Side-chain substitutions in a nanobody against a RelE-like toxin

The target is the RelE-like cytotoxic translational repressor of a toxin-antitoxin stability system from Pseudomonadota.

Target sequence: MPELFQWITLLPMQTVAELPEYIRTADKLLSAEERQDIIRYLAEHPKDGDLMEGTGGVRKLRWRRGGQGKSGGVRVIYYFHDDAMPLYLLTLFAKGDRANLSKAERNELAGLTTLLVKAWRGKRA

Starting nanobody, numbered sequentially along the chain: QLQLVESGGGLVQAGGSMRLSCAASRNVGDFTMGWHRQAPGKQRELVAKIWIGLTEWADSVKGRFTISRDNTKNTVYLQMNSLKVEDTAVYYCAARSFLSDAPYWGQGTQVTVSS

Predicted starting complex, target first:
Amino acid sequence: MPELFQWITLLPMQTVAELPEYIRTADKLLSAEERQDIIRYLAEHPKDGDLMEGTGGVRKLRWRRGGQGKSGGVRVIYYFHDDAMPLYLLTLFAKGDRANLSKAERNELAGLTTLLVKAWRGKRA
Amino acid sequence: QLQLVESGGGLVQAGGSMRLSCAASRNVGDFTMGWHRQAPGKQRELVAKIWIGLTEWADSVKGRFTISRDNTKNTVYLQMNSLKVEDTAVYYCAARSFLSDAPYWGQGTQVTVSS
Repeated sequence: MPELFQWITLLPMQTVAELPEYIRTADKLLSAEERQDIIRYLAEHPKDGDLMEGTGGVRKLRWRRGGQGKSGGVRVIYYFHDDAMPLYLLTLFAKGDRANLSKAERNELAGLTTLLVKAWRGKRA
Repeated sequence: QLQLVESGGGLVQAGGSMRLSCAASRNVGDFTMGWHRQAPGKQRELVAKIWIGLTEWADSVKGRFTISRDNTKNTVYLQMNSLKVEDTAVYYCAARSFLSDAPYWGQGTQVTVSS
């Protein structure tokens, strides 16, 4: 009964890639379980982070750290372009989310996201 | 390659203020820049870091230290206020590209807080 038995439906999940700076920061700030929870959440909800205007798609997601002996949350900084490209986890900050991004700083992020898209397209071309 | 040169360290009384500078030999606008410190007999610890305009601090310095950068000078600053004796350490500037595992370190600058 090989052809007629069933469909296995795999729901599309956004691919998530951890970049080196994110890995280093996550190793310091998160448990292995919290790290996987963030990946799972963003794979299902890639647009849930707040869009940082003028950055070409960089988003900021506040994540509450559970676990014993930890307080305060983290900010997950990631880039989501579309579902044809991995969602890139860029970096992670604990506490101190009082950063003031100037227009010039947002333009610097937009330049960075352009480089990420170019690098991805170069692989496929 | 990238070179980092710290300056501004020295001796200061408890309760005082000091500003450290880290001059980079080239543009580091897309790097995570940070300050770490190492007190005698202790492991090097993160003090503060900044990426673009996003910042993180160690709990022990929150509210007392501020990290900032001036991309026109390729320089990162650590403003240290309300200094305590336990802030005594060698302070190191660090730079990391978010695409690379290889950190760059400065040579360090001594900060000594006397009571």

All structures and changes in binding described here are computed predictions, not experimental observations.

The first design makes the substitution Glu56→Leu in the nanobody's CDR2, where the glutamate lies against target Phe93. Predicted binding is weaker, and the starting nanobody remains the parent sequence. The variant cannot be placed reliably on the target, so its contacts do not explain why leucine, normally a reasonable partner for an aromatic ring, does worse.

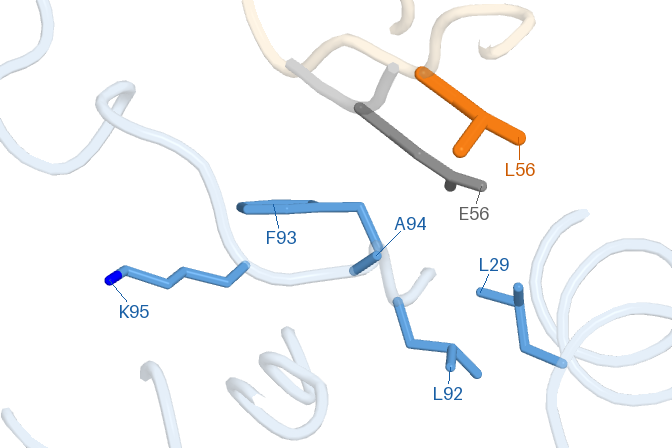
Glu56→Leu near target Leu92, Phe93 and Lys95, with the old side chain in gray, the new one in orange and target residues in blue. The close-ups each come from a single predicted structure, whose polar contacts are dashed; only those that persist from model to model count as bonds in the text.

Phe98→Val shrinks a CDR3 side chain that reaches target Leu19, Leu90, Leu112 and Leu116. Predicted affinity rises sharply, and this design becomes the parent sequence. Valine keeps only the Leu112 contact, but the nanobody shifts, bringing its Leu99 onto target Leu116, Asp30 onto Leu115 and Trp51 onto Glu21, while CDR2 gives up some contacts. The smaller side chain may let neighboring residues settle against the target's leucine patch.

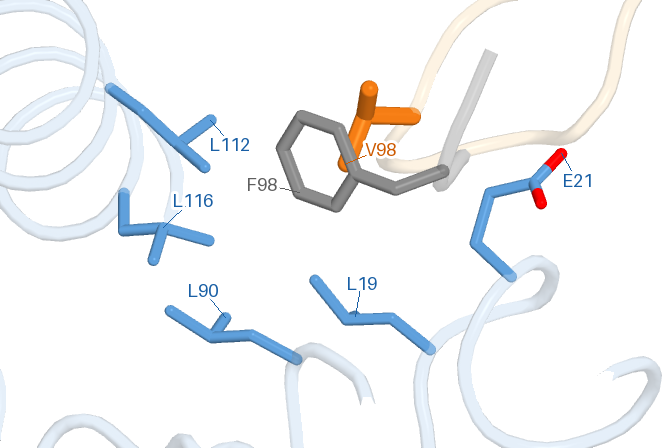
Phe98→Val among target Leu19, Leu90, Leu112 and Leu116.

The next design pairs Gly53→Leu in CDR2 with Leu99→Asp in CDR3. The glycine backbone hydrogen-bonds to target Glu105, and Leu99 rests on target Leu19 and Leu116. The pair is predicted to destabilize the complex severely and is dropped. No dependable binding geometry emerges. Crowding at position 53 or a charge among the target's leucines could each be responsible.

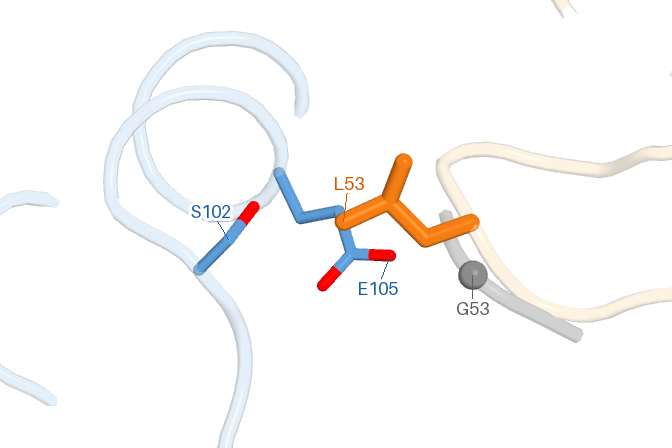
Gly53→Leu overlaid on the parent's pose, near target Ser102 and Glu105.

Ser100→Asn alters a CDR3 residue with no lasting contact to the target. Predicted binding is essentially unchanged, and the parent sequence keeps its serine. Asparagine only grazes target Pro20, suggesting an edge position where either small polar side chain will do.

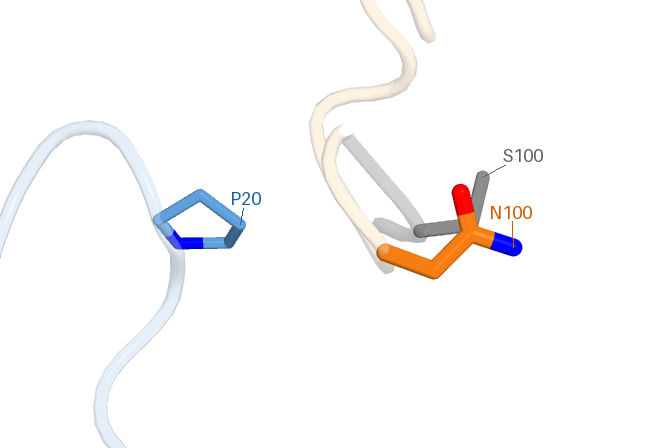
Ser100→Asn beside target Pro20.

Asp30→Val in CDR1 and Ile52→His in CDR2 replace residues that touch target Leu115 and Leu109, respectively. This design scores far below the parent sequence and is set aside. In a shifted pose, valine meets target Glu108 and histidine meets Leu101 and Leu109, while the salt bridge from nanobody Asp101 to target Arg24 disappears. That loss, or a polar ring among leucines, may outweigh the contacts gained.

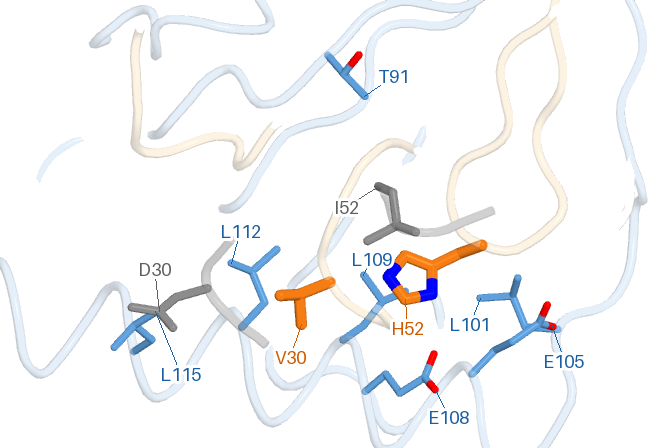
Ile52→His and Asp30→Val with target Leu101, Glu108, Leu109 and Leu115.

In CDR3, Val98→Glu and Leu99→Asp change the residues that cover target Leu112, Leu19 and Leu116. Predicted affinity falls steeply, and neither is kept. The variant has no well-defined position on the target. Two adjacent carboxylates would probably have to shed water against a surface that offers them no compensating charge or side-chain hydrogen bonds.

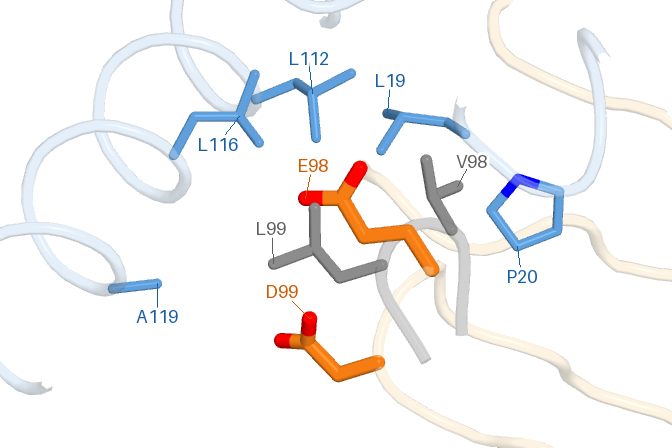
Val98→Glu and Leu99→Asp overlaid on the parent's pose, near target Leu19, Leu112 and Leu116.

Asp30→Leu changes only the CDR1 residue lying against target Leu115. The result is expected to be a weaker binder, so aspartate stays. Leucine reaches target Leu112 instead, while nanobody Leu99 loses target Leu116 and nanobody Asp101 loses target Pro20. A new hydrophobic contact in one loop seems to come at the expense of another loop's fit.

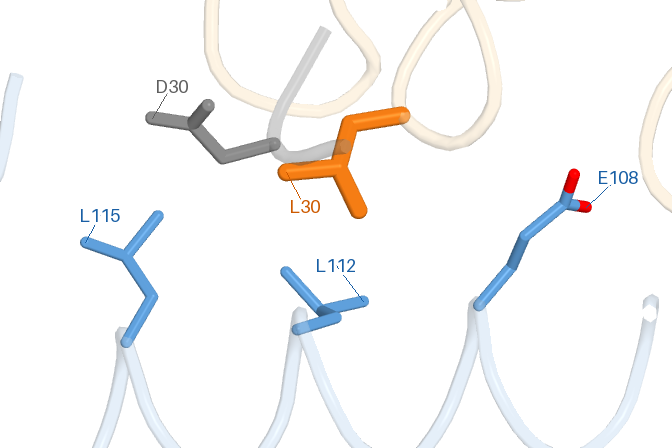
Asp30→Leu with target Glu108, Leu112 and Leu115.

Gly53→Ser adds a small side chain where the CDR2 backbone hydrogen-bonds to target Glu105. Predicted binding is weaker, and glycine is retained. Serine also bonds to Glu105, so the contacts offer little explanation. The loop may need a backbone shape that glycine adopts more easily than other residues.

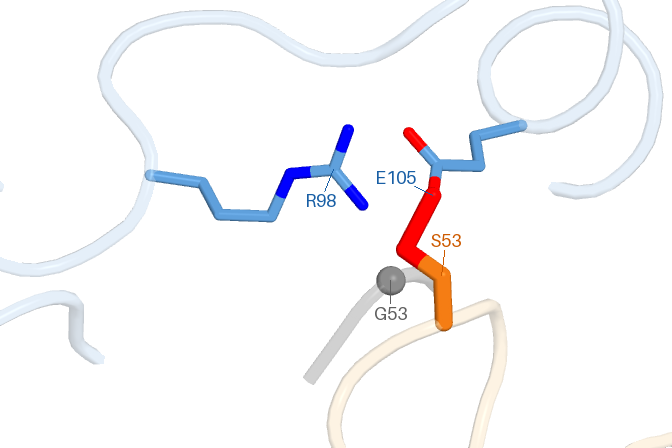
Gly53→Ser near target Arg98 and Glu105.

Another design combines Asp30→Trp and Thr32→Asn in CDR1 with Ile52→Asn and Gly53→Tyr in CDR2. In that order, the old residues touch target Leu115, brush Glu21, lie against Leu109 and bond through the backbone to Glu105. The combination scores far below the parent sequence and is discarded. No trustworthy pose is found. Added bulk and the loss of a hydrophobic side chain at position 52 are both plausible causes.

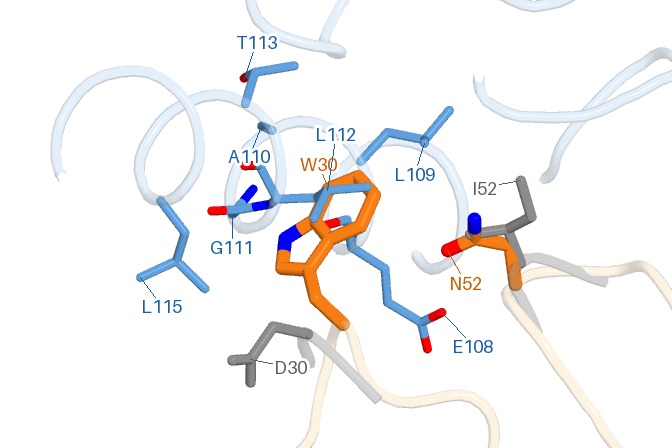
Asp30→Trp and Ile52→Asn overlaid on the parent's pose, near target Glu108, Leu109, Leu112 and Leu115.

Ile52→Glu, on its own, replaces the CDR2 side chain resting on target Leu109. It is predicted to destabilize the complex greatly, and isoleucine stays. The nanobody's placement becomes uncertain. Glutamate likely suits this helix poorly, both because it puts a charge against leucine and because target Glu105 and Glu108 are nearby to repel it.

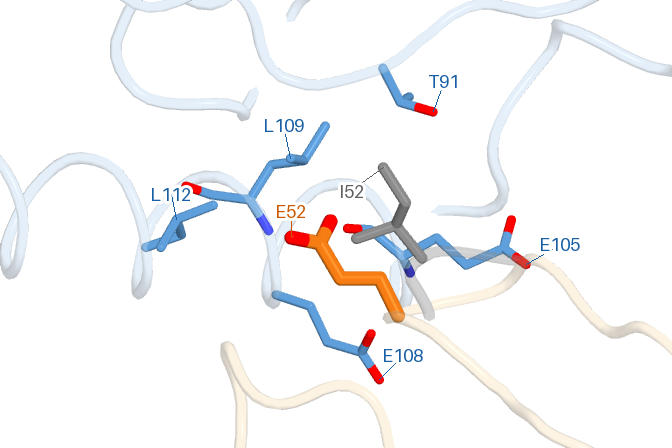
Ile52→Glu overlaid on the parent's pose, near target Glu105, Glu108 and Leu109.

Trp51→Phe exchanges aromatic residues in CDR2, where tryptophan spans target Leu90 and Thr91 on a strand and Glu21 and Leu112 on helices. Predicted affinity falls a long way, so tryptophan is kept. The pose shifts, and phenylalanine touches target Thr91, Phe93, Leu109 and Leu112 but misses Glu21 and Leu90. The larger indole ring probably fills the space between strand and helices better.

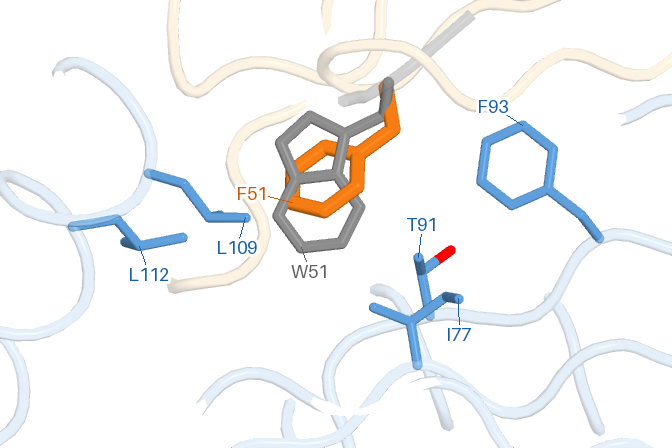
Trp51→Phe with target Thr91, Phe93, Leu109 and Leu112, the parent overlaid on the new pose.

Asp30→Phe, Ile52→Asn, Glu56→Trp and Asp101→Ser arrive in one design. Nanobody Asp30 and Ile52 contact target Leu115 and Leu109, Glu56 forms a salt bridge with target Lys28, and Asp101 sits against target Pro20 while pairing with Arg24. This is expected to be a much weaker binder, and the parent sequence stands. The modelled complex is too uncertain to read, but removing two salt bridges along with the isoleucine could account for the decline.

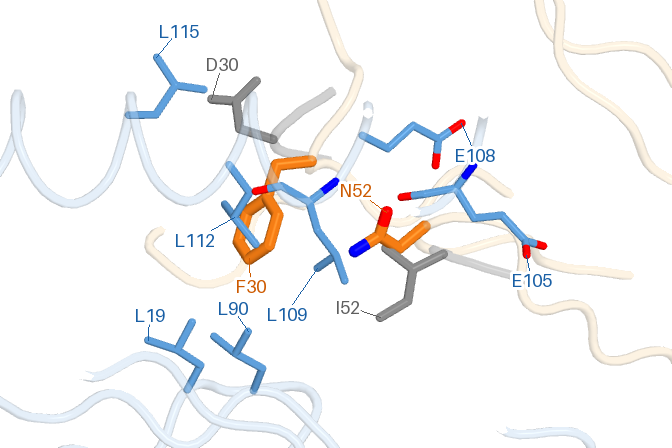
Ile52→Asn and Asp30→Phe overlaid on the parent's pose, near target Glu108, Leu109, Leu112 and Leu115.

Gly29→Ser, Asp30→Gly, Trp57→Arg and Ser100→Asn together involve all three CDRs. Among the old residues, only Asp30 has a steady partner, target Leu115. Predicted binding is stronger, and all four substitutions enter the parent sequence. Arg57 forms a salt bridge with target Asp97, the Gly30 backbone hydrogen-bonds to target Glu108, and Ser29 and Asn100 make glancing contacts. As the nanobody shifts, its Lys49 trades a salt bridge with target Glu21 for a hydrogen bond to the backbone of target Leu92. The new polar pairings may explain the gain, though no single substitution can be credited.

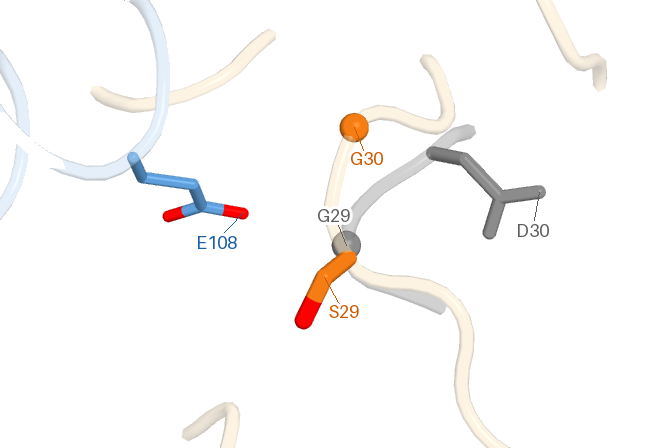
Asp30→Gly and Gly29→Ser beside target Glu108, the parent overlaid on the new pose.

Ile52→Tyr and Thr55→Phe put two aromatic rings into CDR2. The isoleucine now lies among target Leu101, Glu105, Glu108 and Leu109, and the threonine hydrogen-bonds to target Asp97. The design scores below the parent sequence and is not carried forward. Tyrosine keeps the same neighbors, whereas phenylalanine rests on target Asp97 and Ala99 without the hydrogen bond. Nanobody Gly30 also loses its bond to target Glu108, so the added bulk may not repay the polar contacts given up.

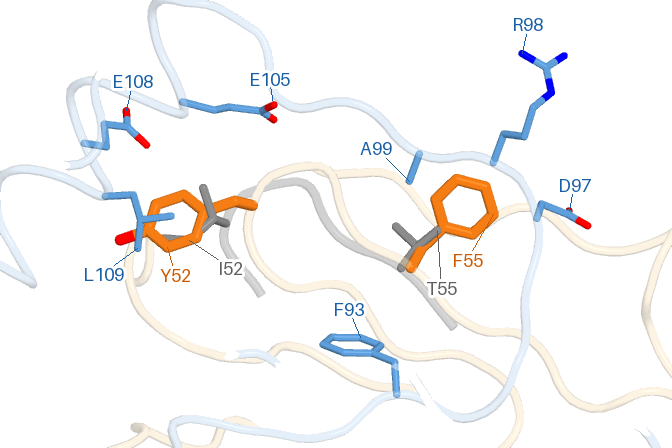
Ile52→Tyr and Thr55→Phe with target Asp97, Ala99, Glu105, Glu108 and Leu109.

The next design carries Ser29→Tyr, Lys49→Val, Trp51→Tyr and Arg96→Asp. Ser29 skims target Glu108, and Lys49 contacts target Leu92 and Phe93. Trp51 is nestled among target Ile77, Leu90, Thr91, Phe93, Leu109 and Leu112, while Arg96 forms a salt bridge with target Glu21 close to Arg24. Predicted affinity falls sharply, and none is kept. In the shifted complex, Tyr29 meets target Glu108 and Gly111, but Tyr51 reaches only target Glu21, Leu90 and Thr91, Val49 hardly engages, and Asp96 has no regular partner. New salt bridges elsewhere apparently cannot offset these losses.

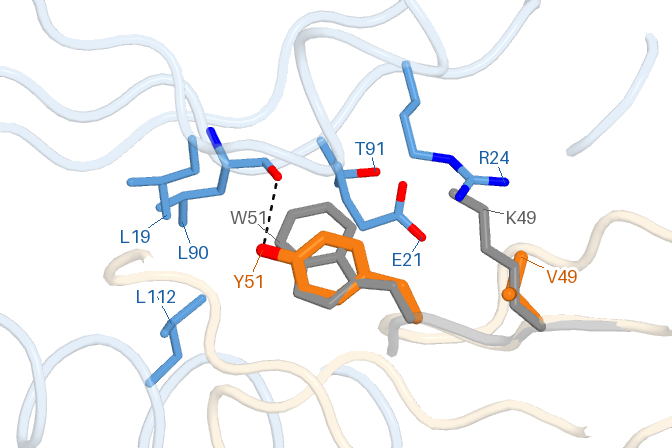
Trp51→Tyr and Lys49→Val with target Glu21, Arg24, Leu90 and Thr91, the parent overlaid on the new pose.

Lys49→Gln in CDR2 is paired with Pro103→Tyr in CDR3. The lysine bonds to the backbone of target Leu92 and leans on Phe93, while the proline makes no consistent contact. The pair is predicted to stabilize the complex, and both join the parent sequence. Neither new side chain holds onto the target, so direct contacts do not explain the gain. The effect may come through a change of pose, which brings nanobody Ser29, Trp51 and Ile52 onto target Gly111, Glu21 and Phe93, respectively, although Trp51 leaves target Ile77 and Phe93.

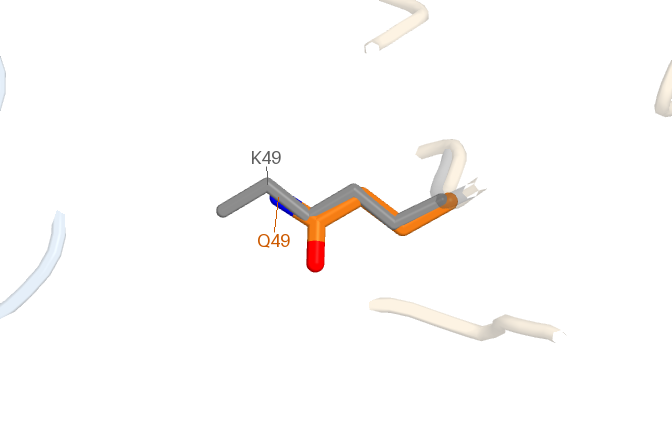
Lys49→Gln with the parent overlaid on the new pose and no target residue near enough to draw.

Gln49→Lys and Val98→Phe restore two starting residues. The glutamine has no steady partner, and the valine touches target Leu112. Predicted binding is far weaker, so glutamine and valine stay. Lysine pairs with target Glu21 but sits near the like charge of Arg24, and phenylalanine covers target Leu112, Leu115 and Leu116. The nanobody moves, and its Ile52 loses target Phe93 and a backbone hydrogen bond to Glu108. Either substitution could contribute, though the result fits the earlier preference for valine at position 98.

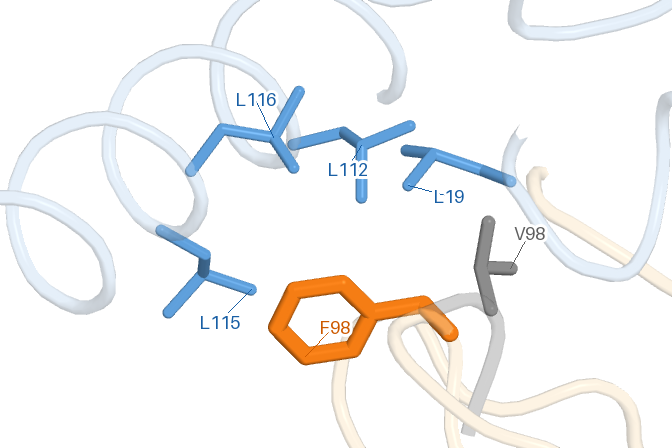
Val98→Phe among target Leu19, Leu112, Leu115 and Leu116.

Another design brings together Gly30→Tyr, Ile52→Leu, Glu56→Met and Val98→Phe. Gly30 lightly brushes target Leu112 and Leu115, Ile52 engages target Phe93, Glu108 and Leu109, Glu56 has no persistent contact, and Val98 rests on target Leu112. It scores far below the parent sequence and is dropped. No reliable arrangement of the complex emerges. Two large rings near the same stretch of helix may crowd it, but the four effects cannot be separated.

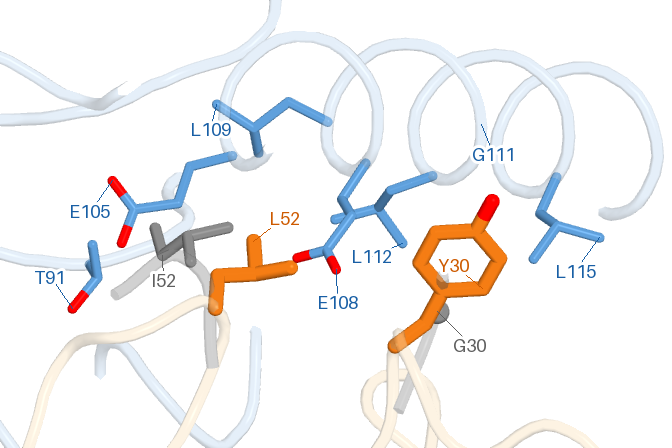
Ile52→Leu and Gly30→Tyr near target Glu108, Leu109, Leu112 and Leu115.

The best design overall carries Gly29→Ser, Asp30→Gly, Lys49→Gln, Trp57→Arg, Phe98→Val, Ser100→Asn and Pro103→Tyr. It is expected to be a far stronger binder than the starting nanobody, and its interface is modelled with confidence.

Final sequence: QLQLVESGGGLVQAGGSMRLSCAASRNVSGFTMGWHRQAPGKQRELVAQIWIGLTERADSVKGRFTISRDNTKNTVYLQMNSLKVEDTAVYYCAARSVLNDAYYWGQGTQVTVSS

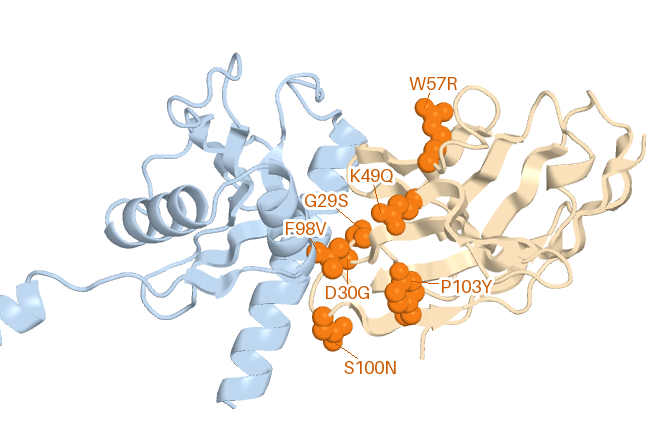
The whole final complex, with the target in pale blue, the nanobody in pale orange and side chains that differ from the start as orange spheres.

Against this target, the predictions favor a closely fitted hydrophobic center built from CDR2 and CDR3. Nanobody position 51 does best with tryptophan against target Glu21, Leu90 and Thr91. Position 52 favors isoleucine against target Phe93, Glu108 and Leu109, with glycine beside it at 53 and nanobody Leu54 also on Phe93. In CDR3, a compact valine at 98 and leucine at 99 cover target Leu112 and Leu116.

Around that center, the favored design has complementary polar groups. Nanobody Arg96 pairs with target Glu21, Asp101 with target Arg24, and framework Arg69 and Asn71 with target Glu108. Small residues at 29 and 30, glutamine at 49 and arginine at 57 belong to the better designs, though their individual value is untested. The predictions argue against acidic side chains at 52, 98 or 99, smaller rings at 51, any replacement tried at 53, and bulky residues at 30 or 98, even when the extra bulk touches more of the target.